# Tuning an antibody Fv against a DUF6968 family protein

The target, a DUF6968 family protein from Xanthomonadaceae (possibly one domain of it): MNENQEHVLKRTLKAGSTIVIVTINKPSEDGGDFRCQYTIDDGESRRVSYAMGMDSVQAMQLAMKKIGVDLISLGKKIGNPINWLEDDSEGSGF

The starting antibody Fv, with its heavy and light variable domains: VH: QVQLVQSGAEVKKPGASVKVSCKASGYTFTDYLIHWVRQAPGQGLEWMGWINPNSGRTNYAQKFQGRVTMTRDTSISTAYMELSRLRSDDTAVYYCARLSFRIGGEYYWIFDYWGQGTLVTVSS VL: DIQMTQSPSSLSASVGDRVTITCRASQSVLDYLNWYQQKPGKAPKLLIYAANKLQSGVPSRFSGSGSGTDFTLTISSLQPEDFATYYCQQELTYPFTFGQGTKVEIK

Co-folded model of the target and the binder:
Amino acid sequence: MNENQEHVLKRTLKAGSTIVIVTINKPSEDGGDFRCQYTIDDGESRRVSYAMGMDSVQAMQLAMKKIGVDLISLGKKIGNPINWLEDDSEGSGF
Amino acid sequence: QVQLVQSGAEVKKPGASVKVSCKASGYTFTDYLIHWVRQAPGQGLEWMGWINPNSGRTNYAQKFQGRVTMTRDTSISTAYMELSRLRSDDTAVYYCARLSFRIGGEYYWIFDYWGQGTLVTVSS
Amino acid sequence: DIQMTQSPSSLSASVGDRVTITCRASQSVLDYLNWYQQKPGKAPKLLIYAANKLQSGVPSRFSGSGSGTDFTLTISSLQPEDFATYYCQQELTYPFTFGQGTKVEIK
């Protein structure tokens, strides 16, 4: 059973004309801690990663922080900053 | 209604090059990656790489790096794959395929439409 | 690269049989696993994506299961049109890799 693929949150972003999609899975128990898996997909490549936390809330908070770092790297690779809502001053919101 | 139509079969000698075309219709050509996959006679499928028709960006399997060139002409909705310095083990059917992903909160990559294939025979 | 290994390489079965084909990845691909059907002289056709999700227009006798490294395609009651070669394919990471294929033949 693949409970890691229960997407609970989604955000659509842009890097110039490139659409970037972030999904965050339901945190799941992993060895007494919680694992929050996430994906970042720009249509050409996919990054699948996770964060660990002491409970499901912490795992998700840490995943969101890690997503923010990953999106900065992706924006550099694409050659455009990653933005939510078409407003460059808002950034990705992660 | 989505259709990918490839150029006809080719016979080549070792050391030559081949350029296979893939003409797309029934959708917006620049919205989807075109991937190239080959199949040697009686063998399985081997991924070669992709082109983004919008930007012209490419990604090649390491095995073909330096021998493959993928291009497109957006004015005629056509993708091309050129393989150089051919050798006998390049004999295969070459397919173009459209990469699509599911919408609705799930983003999985699938080859939903394929060209009919182009047989390239490399023999002396 | 992630190697995909199918078993068996070929099988013979009768119409109405339950057919099971397995696919093993050399490392976890999570559920980023597709199944394709290919008939002679034709391009592959997608059957299953995300390990267990049925593509539109594919008969419900086809099902997929598994995650991580071990996956199964099942045909619950084999039909005459199901005699073909079946391929698994991982789409987690480049290069995309396919299993070597499983040929299903009439007994």

The site centered on the target's loop from D42 to S45, flanked by strand residues D41 and R46. At the start, heavy L33, W50, N52 and R57 surrounded target E44, heavy Y107 and W109 lay against the flanking strands, and light Y32 and E91 met target R46. Residues are numbered sequentially along each chain.

All structures here were predicted, and each outcome came from comparing computed interface scores, with nothing measured.

## Around target E44 and V48

The first step, heavy L33->N, made a better predicted binder. Leucine in CDR-H1 had only packed against target E44, whereas asparagine hydrogen-bonded to it, and an amide is a natural partner for a carboxylate. Light L92 also gained a backbone hydrogen bond to target R46 and packing on V48. This became the best design so far.

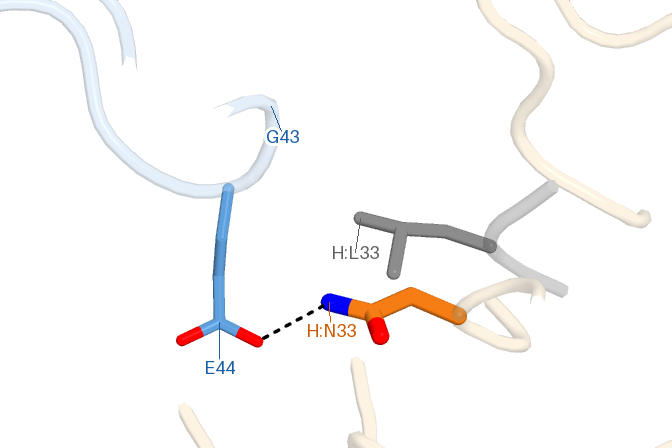
Heavy L33->N beside target G43 and E44, with the old side chain in gray, the new one in orange and target residues in blue. These views use one predicted model apiece and draw its polar contacts as dashes; the text follows the consensus of the predictions, so the two can differ.

With light L92->F, predicted binding was weaker. The phenylalanine in CDR-L3 still rested on target V48, but the backbone hydrogen bond to R46 was gone, perhaps because the larger ring displaced the main chain. Leucine stayed.

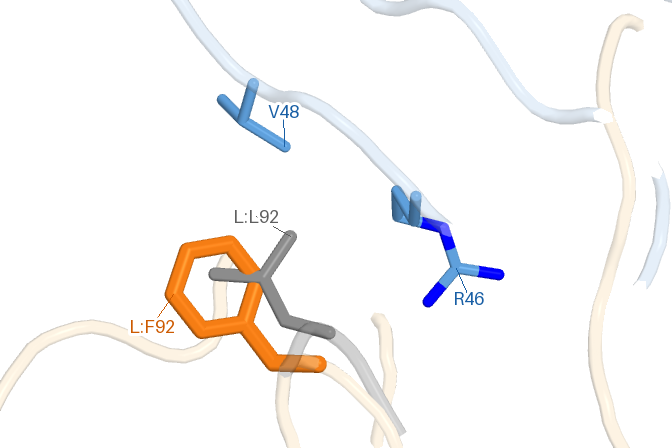
Light L92->F with target R46 and V48.

Heavy N33->R was far inferior by the score and was dropped. A positive charge beside target E44 looks attractive, but asparagine's hydrogen bond gave way to a complex that could not be modelled reliably. Arginine may be too long for this crowded spot, where heavy R57 already supplied a salt bridge.

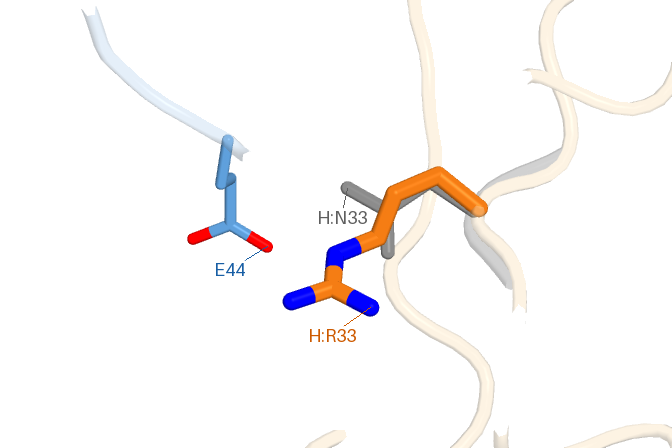
Heavy N33->R near target E44, laid onto the earlier design's pose.

## The light chain and the rim of the site

Computed binding went down with light D31->T. Both side chains in CDR-L1 only grazed target Q5, so the contacts do not explain the loss. Aspartate was kept.

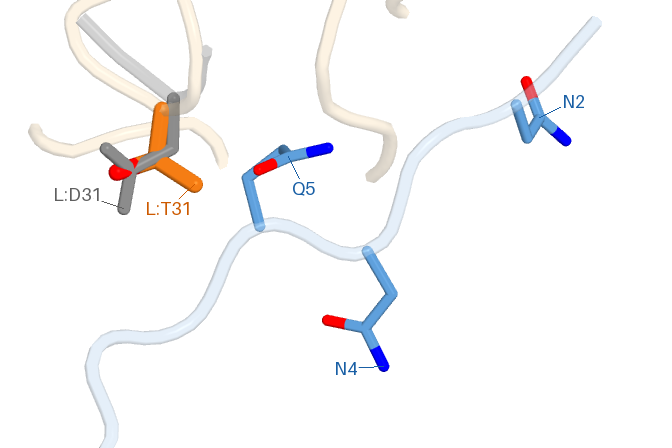
Light D31->T with target N2, N4 and Q5.

Light Y32->R + A50->R + E91->N gave a much poorer predicted binder and was discarded. Light Y32 had packed on target R46, and light E91 had held it through a salt bridge and a backbone hydrogen bond, while light A50 had no lasting contact. The variant had no dependable pose. Removing an acid and adding positive charge near R46 plausibly hurt, though the substitutions cannot be judged separately.

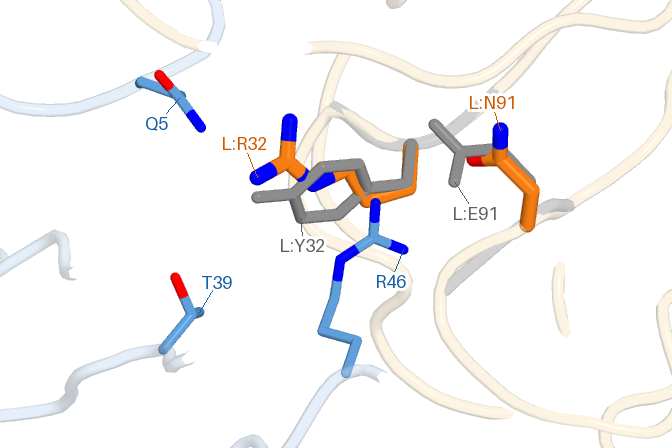
Light Y32->R and E91->N with target Q5, T39 and R46, laid onto the earlier design's pose.

The next step, heavy G105->Y in CDR-H3, was inferior by the score. Glycine's backbone had hydrogen-bonded to target K10. Tyrosine packed against that lysine instead, and the hydrogen bond passed to heavy G104. The loop may prefer glycine's flexibility here, and glycine remained.

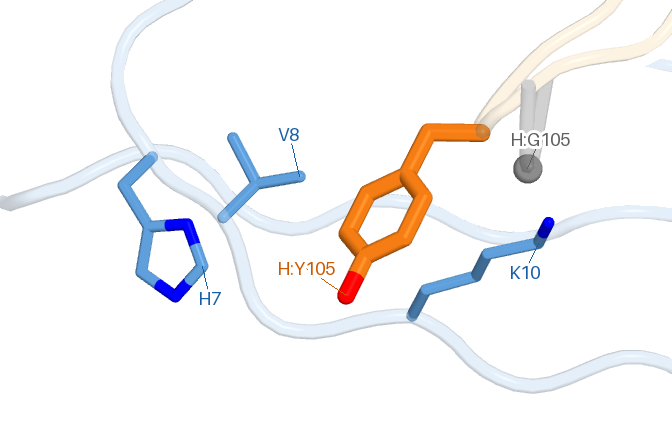
Heavy G105->Y with target H7, V8 and K10.

Predicted binding weakened with light D31->N + K53->S + Y94->F, so none was kept. Light N31 gained a backbone hydrogen bond to target Q5, and position 53 had no stable contact either way. Light F94, lacking tyrosine's hydroxyl, lost the hydrogen bond to the backbone of target E44 and only brushed that residue. This is a likely cost, although it was not tested alone.

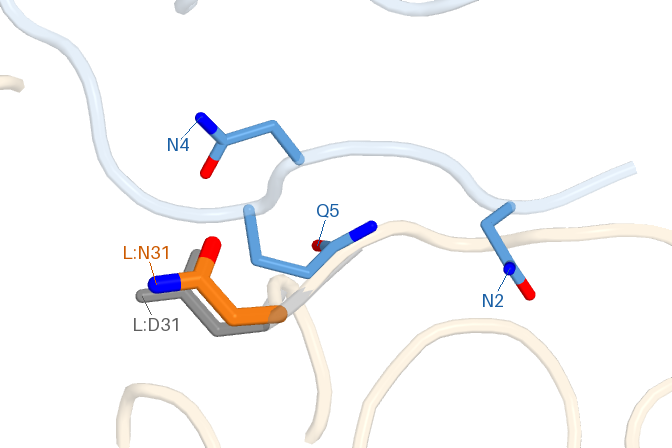
Light D31->N with target N2, N4 and Q5.

## The heavy chain along target D41 to R46

Heavy W109->L sent computed binding sharply down and was set aside. This CDR-H3 tryptophan had hydrogen-bonded to target D41 and packed on D41, G43, E44, S45 and R46. With leucine, no convincing pose emerged, probably because it offers neither a broad flat face nor a hydrogen bond donor.

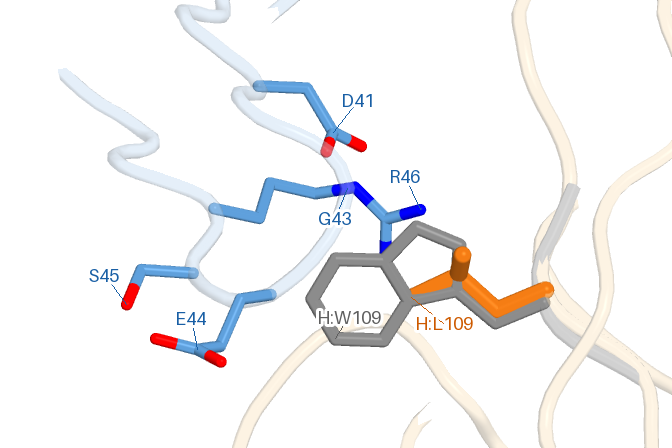
Heavy W109->L with target D41 and G43 to R46, laid onto the earlier design's pose.

Heavy W50->A + N52->R + W109->G was a far poorer predicted binder and went no further. It removed the W50 ring that packed on target E44, the N52 amide that bonded to it, and the W109 ring spanning the loop. The pose became uncertain, and any of these losses could have contributed.

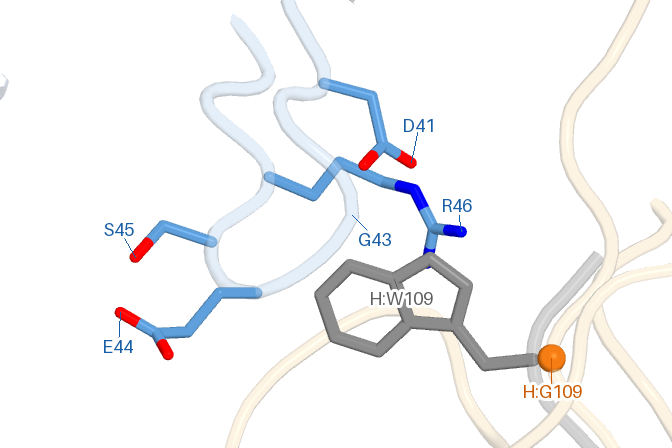
Heavy W109->G with target D41 and G43 to R46, laid onto the earlier design's pose.

For heavy Y107->N + light N52->L + light E91->K, predicted binding was much weaker. Heavy Y107 had packed on target I21, D41, D42 and G43, with hydrogen bonds to the I19 backbone and, through its own backbone, to R46. Light N52 had no regular contact. The variant could not be placed with confidence and was rejected. Lost packing and a lysine replacing the salt bridge partner of target R46 are both plausible causes.

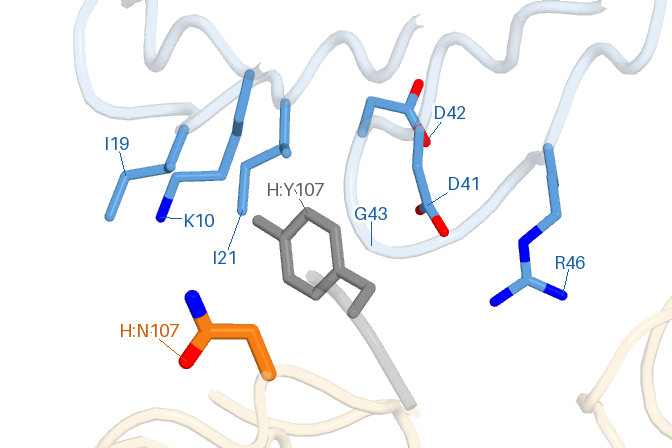
Heavy Y107->N with target K10, I19, I21, D41, D42, G43 and R46, laid onto the earlier design's pose.

On its own, heavy N52->L was greatly inferior by the score, again without a reliable pose. Leucine is close to asparagine in size but cannot donate its hydrogen bond to target E44, suggesting that this CDR-H2 position needs the polar group. Asparagine stayed.

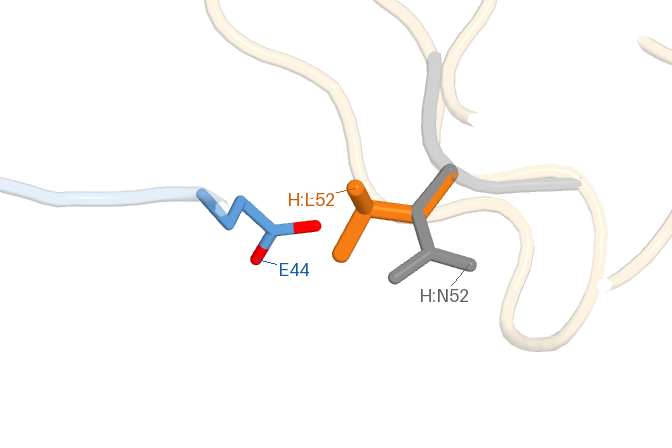
Heavy N52->L near target E44, laid onto the earlier design's pose.

Computed binding fell steeply with heavy G105->A + heavy Y107->A + light Y32->F, which was not carried forward. Heavy A105 lost the bond to target K10 and only skimmed Q5 and T23. Heavy A107 kept its contacts with I21, D41 and R46 but lost I19, D42 and G43, while light F32 still packed on R46.

The binder also shifted. Heavy E106 gained hydrogen bonds to target T23 and T39, and light Y94 packed on E44, but the bonds from heavy N33 to E44 and light L92 to R46 disappeared. Shrinking heavy 107 may have helped unseat it.

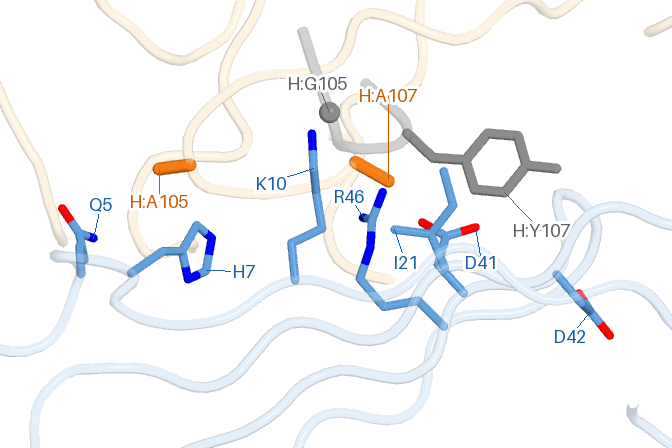
Heavy Y107->A and G105->A with target Q5, H7, K10, I21, D41, D42 and R46.

Heavy W109->F + light Y32->F + light Y94->R made a much poorer predicted binder and was dropped, with no trustworthy pose to inspect. Phenylalanine at heavy 109 cannot hydrogen-bond to target D41, light 32 lost its hydroxyl beside R46, and light 94 lost the tyrosine bonded to the E44 backbone. Their separate effects are unknown.

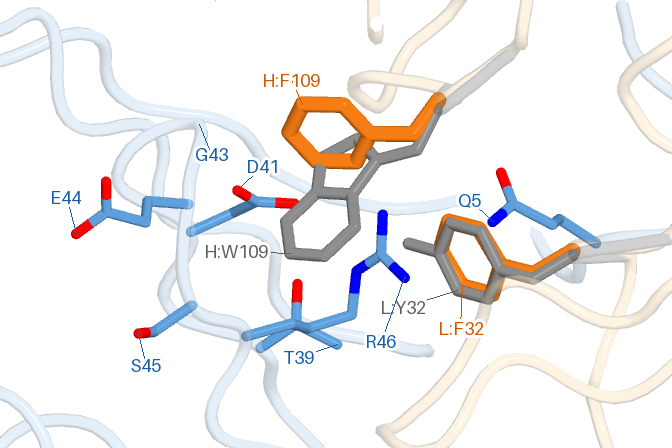
Heavy W109->F and light Y32->F with target Q5, T39, D41 and G43 to R46, laid onto the earlier design's pose.

With heavy W109->Y, predicted binding was stronger. Tyrosine kept tryptophan's packing and its hydrogen bond to target D41, and added bonds to the backbone of G43, E44 and S45. Elsewhere, heavy E106 and light Y32 gained hydrogen bonds to target H7, and light Y94 packed on S45. Set against leucine, glycine and phenylalanine, this suggests that the position suits an aromatic ring with a polar group. It became the best design so far.

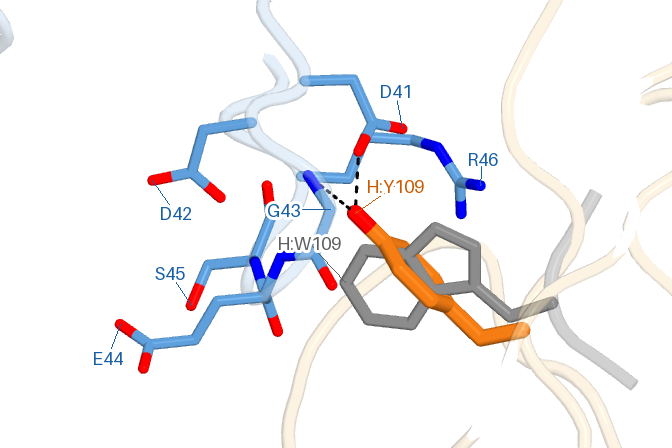
Heavy W109->Y with target D41 to R46.

Heavy F101->V + heavy Y107->M + light L92->F was superior by the score and was kept. Heavy V101 packed on target G43, which phenylalanine had hardly reached. Heavy M107 gave up the hydrogen bond to the I19 backbone but preserved the packing on I19, I21 and D41 to G43, along with its backbone bond to R46. Light F92 packed on both R46 and V48 and, unlike in the second step, retained the backbone bond to R46, so its effect may depend on its surroundings. Heavy E106 gained packing on target H7, while heavy Y109 lost its packing on D41. No single substitution can take the credit.

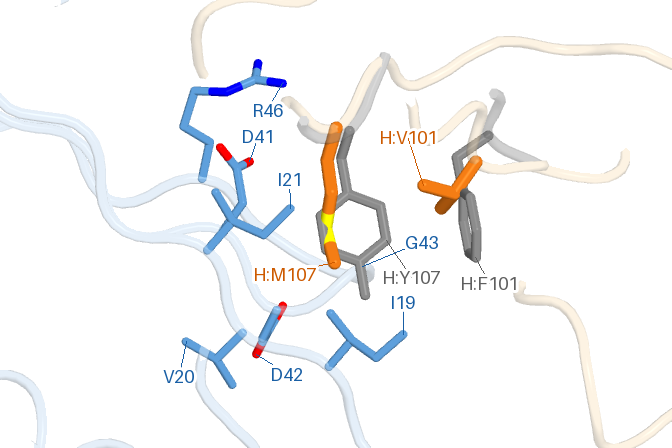
Heavy Y107->M and F101->V with target I19, V20, I21, D41, D42, G43 and R46.

## The interface as a whole

The best design overall carried heavy L33->N + F101->V + Y107->M + W109->Y and light L92->F. It was a far better predicted binder than the start, with a moderately confident modelled interface.

Its sequence: VH: QVQLVQSGAEVKKPGASVKVSCKASGYTFTDYNIHWVRQAPGQGLEWMGWINPNSGRTNYAQKFQGRVTMTRDTSISTAYMELSRLRSDDTAVYYCARLSVRIGGEMYYIFDYWGQGTLVTVSS VL: DIQMTQSPSSLSASVGDRVTITCRASQSVLDYLNWYQQKPGKAPKLLIYAANKLQSGVPSRFSGSGSGTDFTLTISSLQPEDFATYYCQQEFTYPFTFGQGTKVEIK

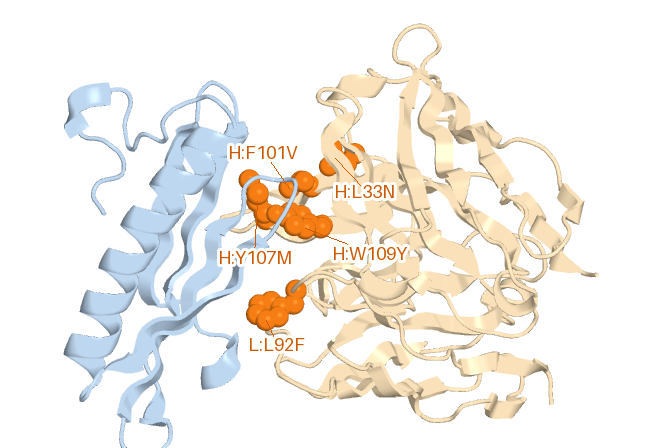
The final complex, with the target in pale blue, the binder in pale orange and side chains that differ from the start as orange spheres.

The predictions favor a binder that grips target D41 to R46. At target E44 they favor compact hydrogen bond donors at heavy 33 and 52, alongside heavy W50 and R57, with light Y94 reaching the backbone. Along the loop they favor an aromatic donor at heavy 109, with tyrosine ahead of tryptophan, and a long, largely hydrophobic side chain at heavy 107 covering target I19 and I21. At target R46, the favored designs kept an acid at light 91, tyrosine at light 32 and a backbone hydrogen bond from light 92.

The predictions argue against arginine at heavy 33, leucine at heavy 52 or 109, threonine at light 31 and tyrosine in place of heavy G105. On the weaker evidence of combined substitutions, they also discourage short side chains at heavy 107, removing the hydroxyl of light Y94 and placing positive charge beside target R46.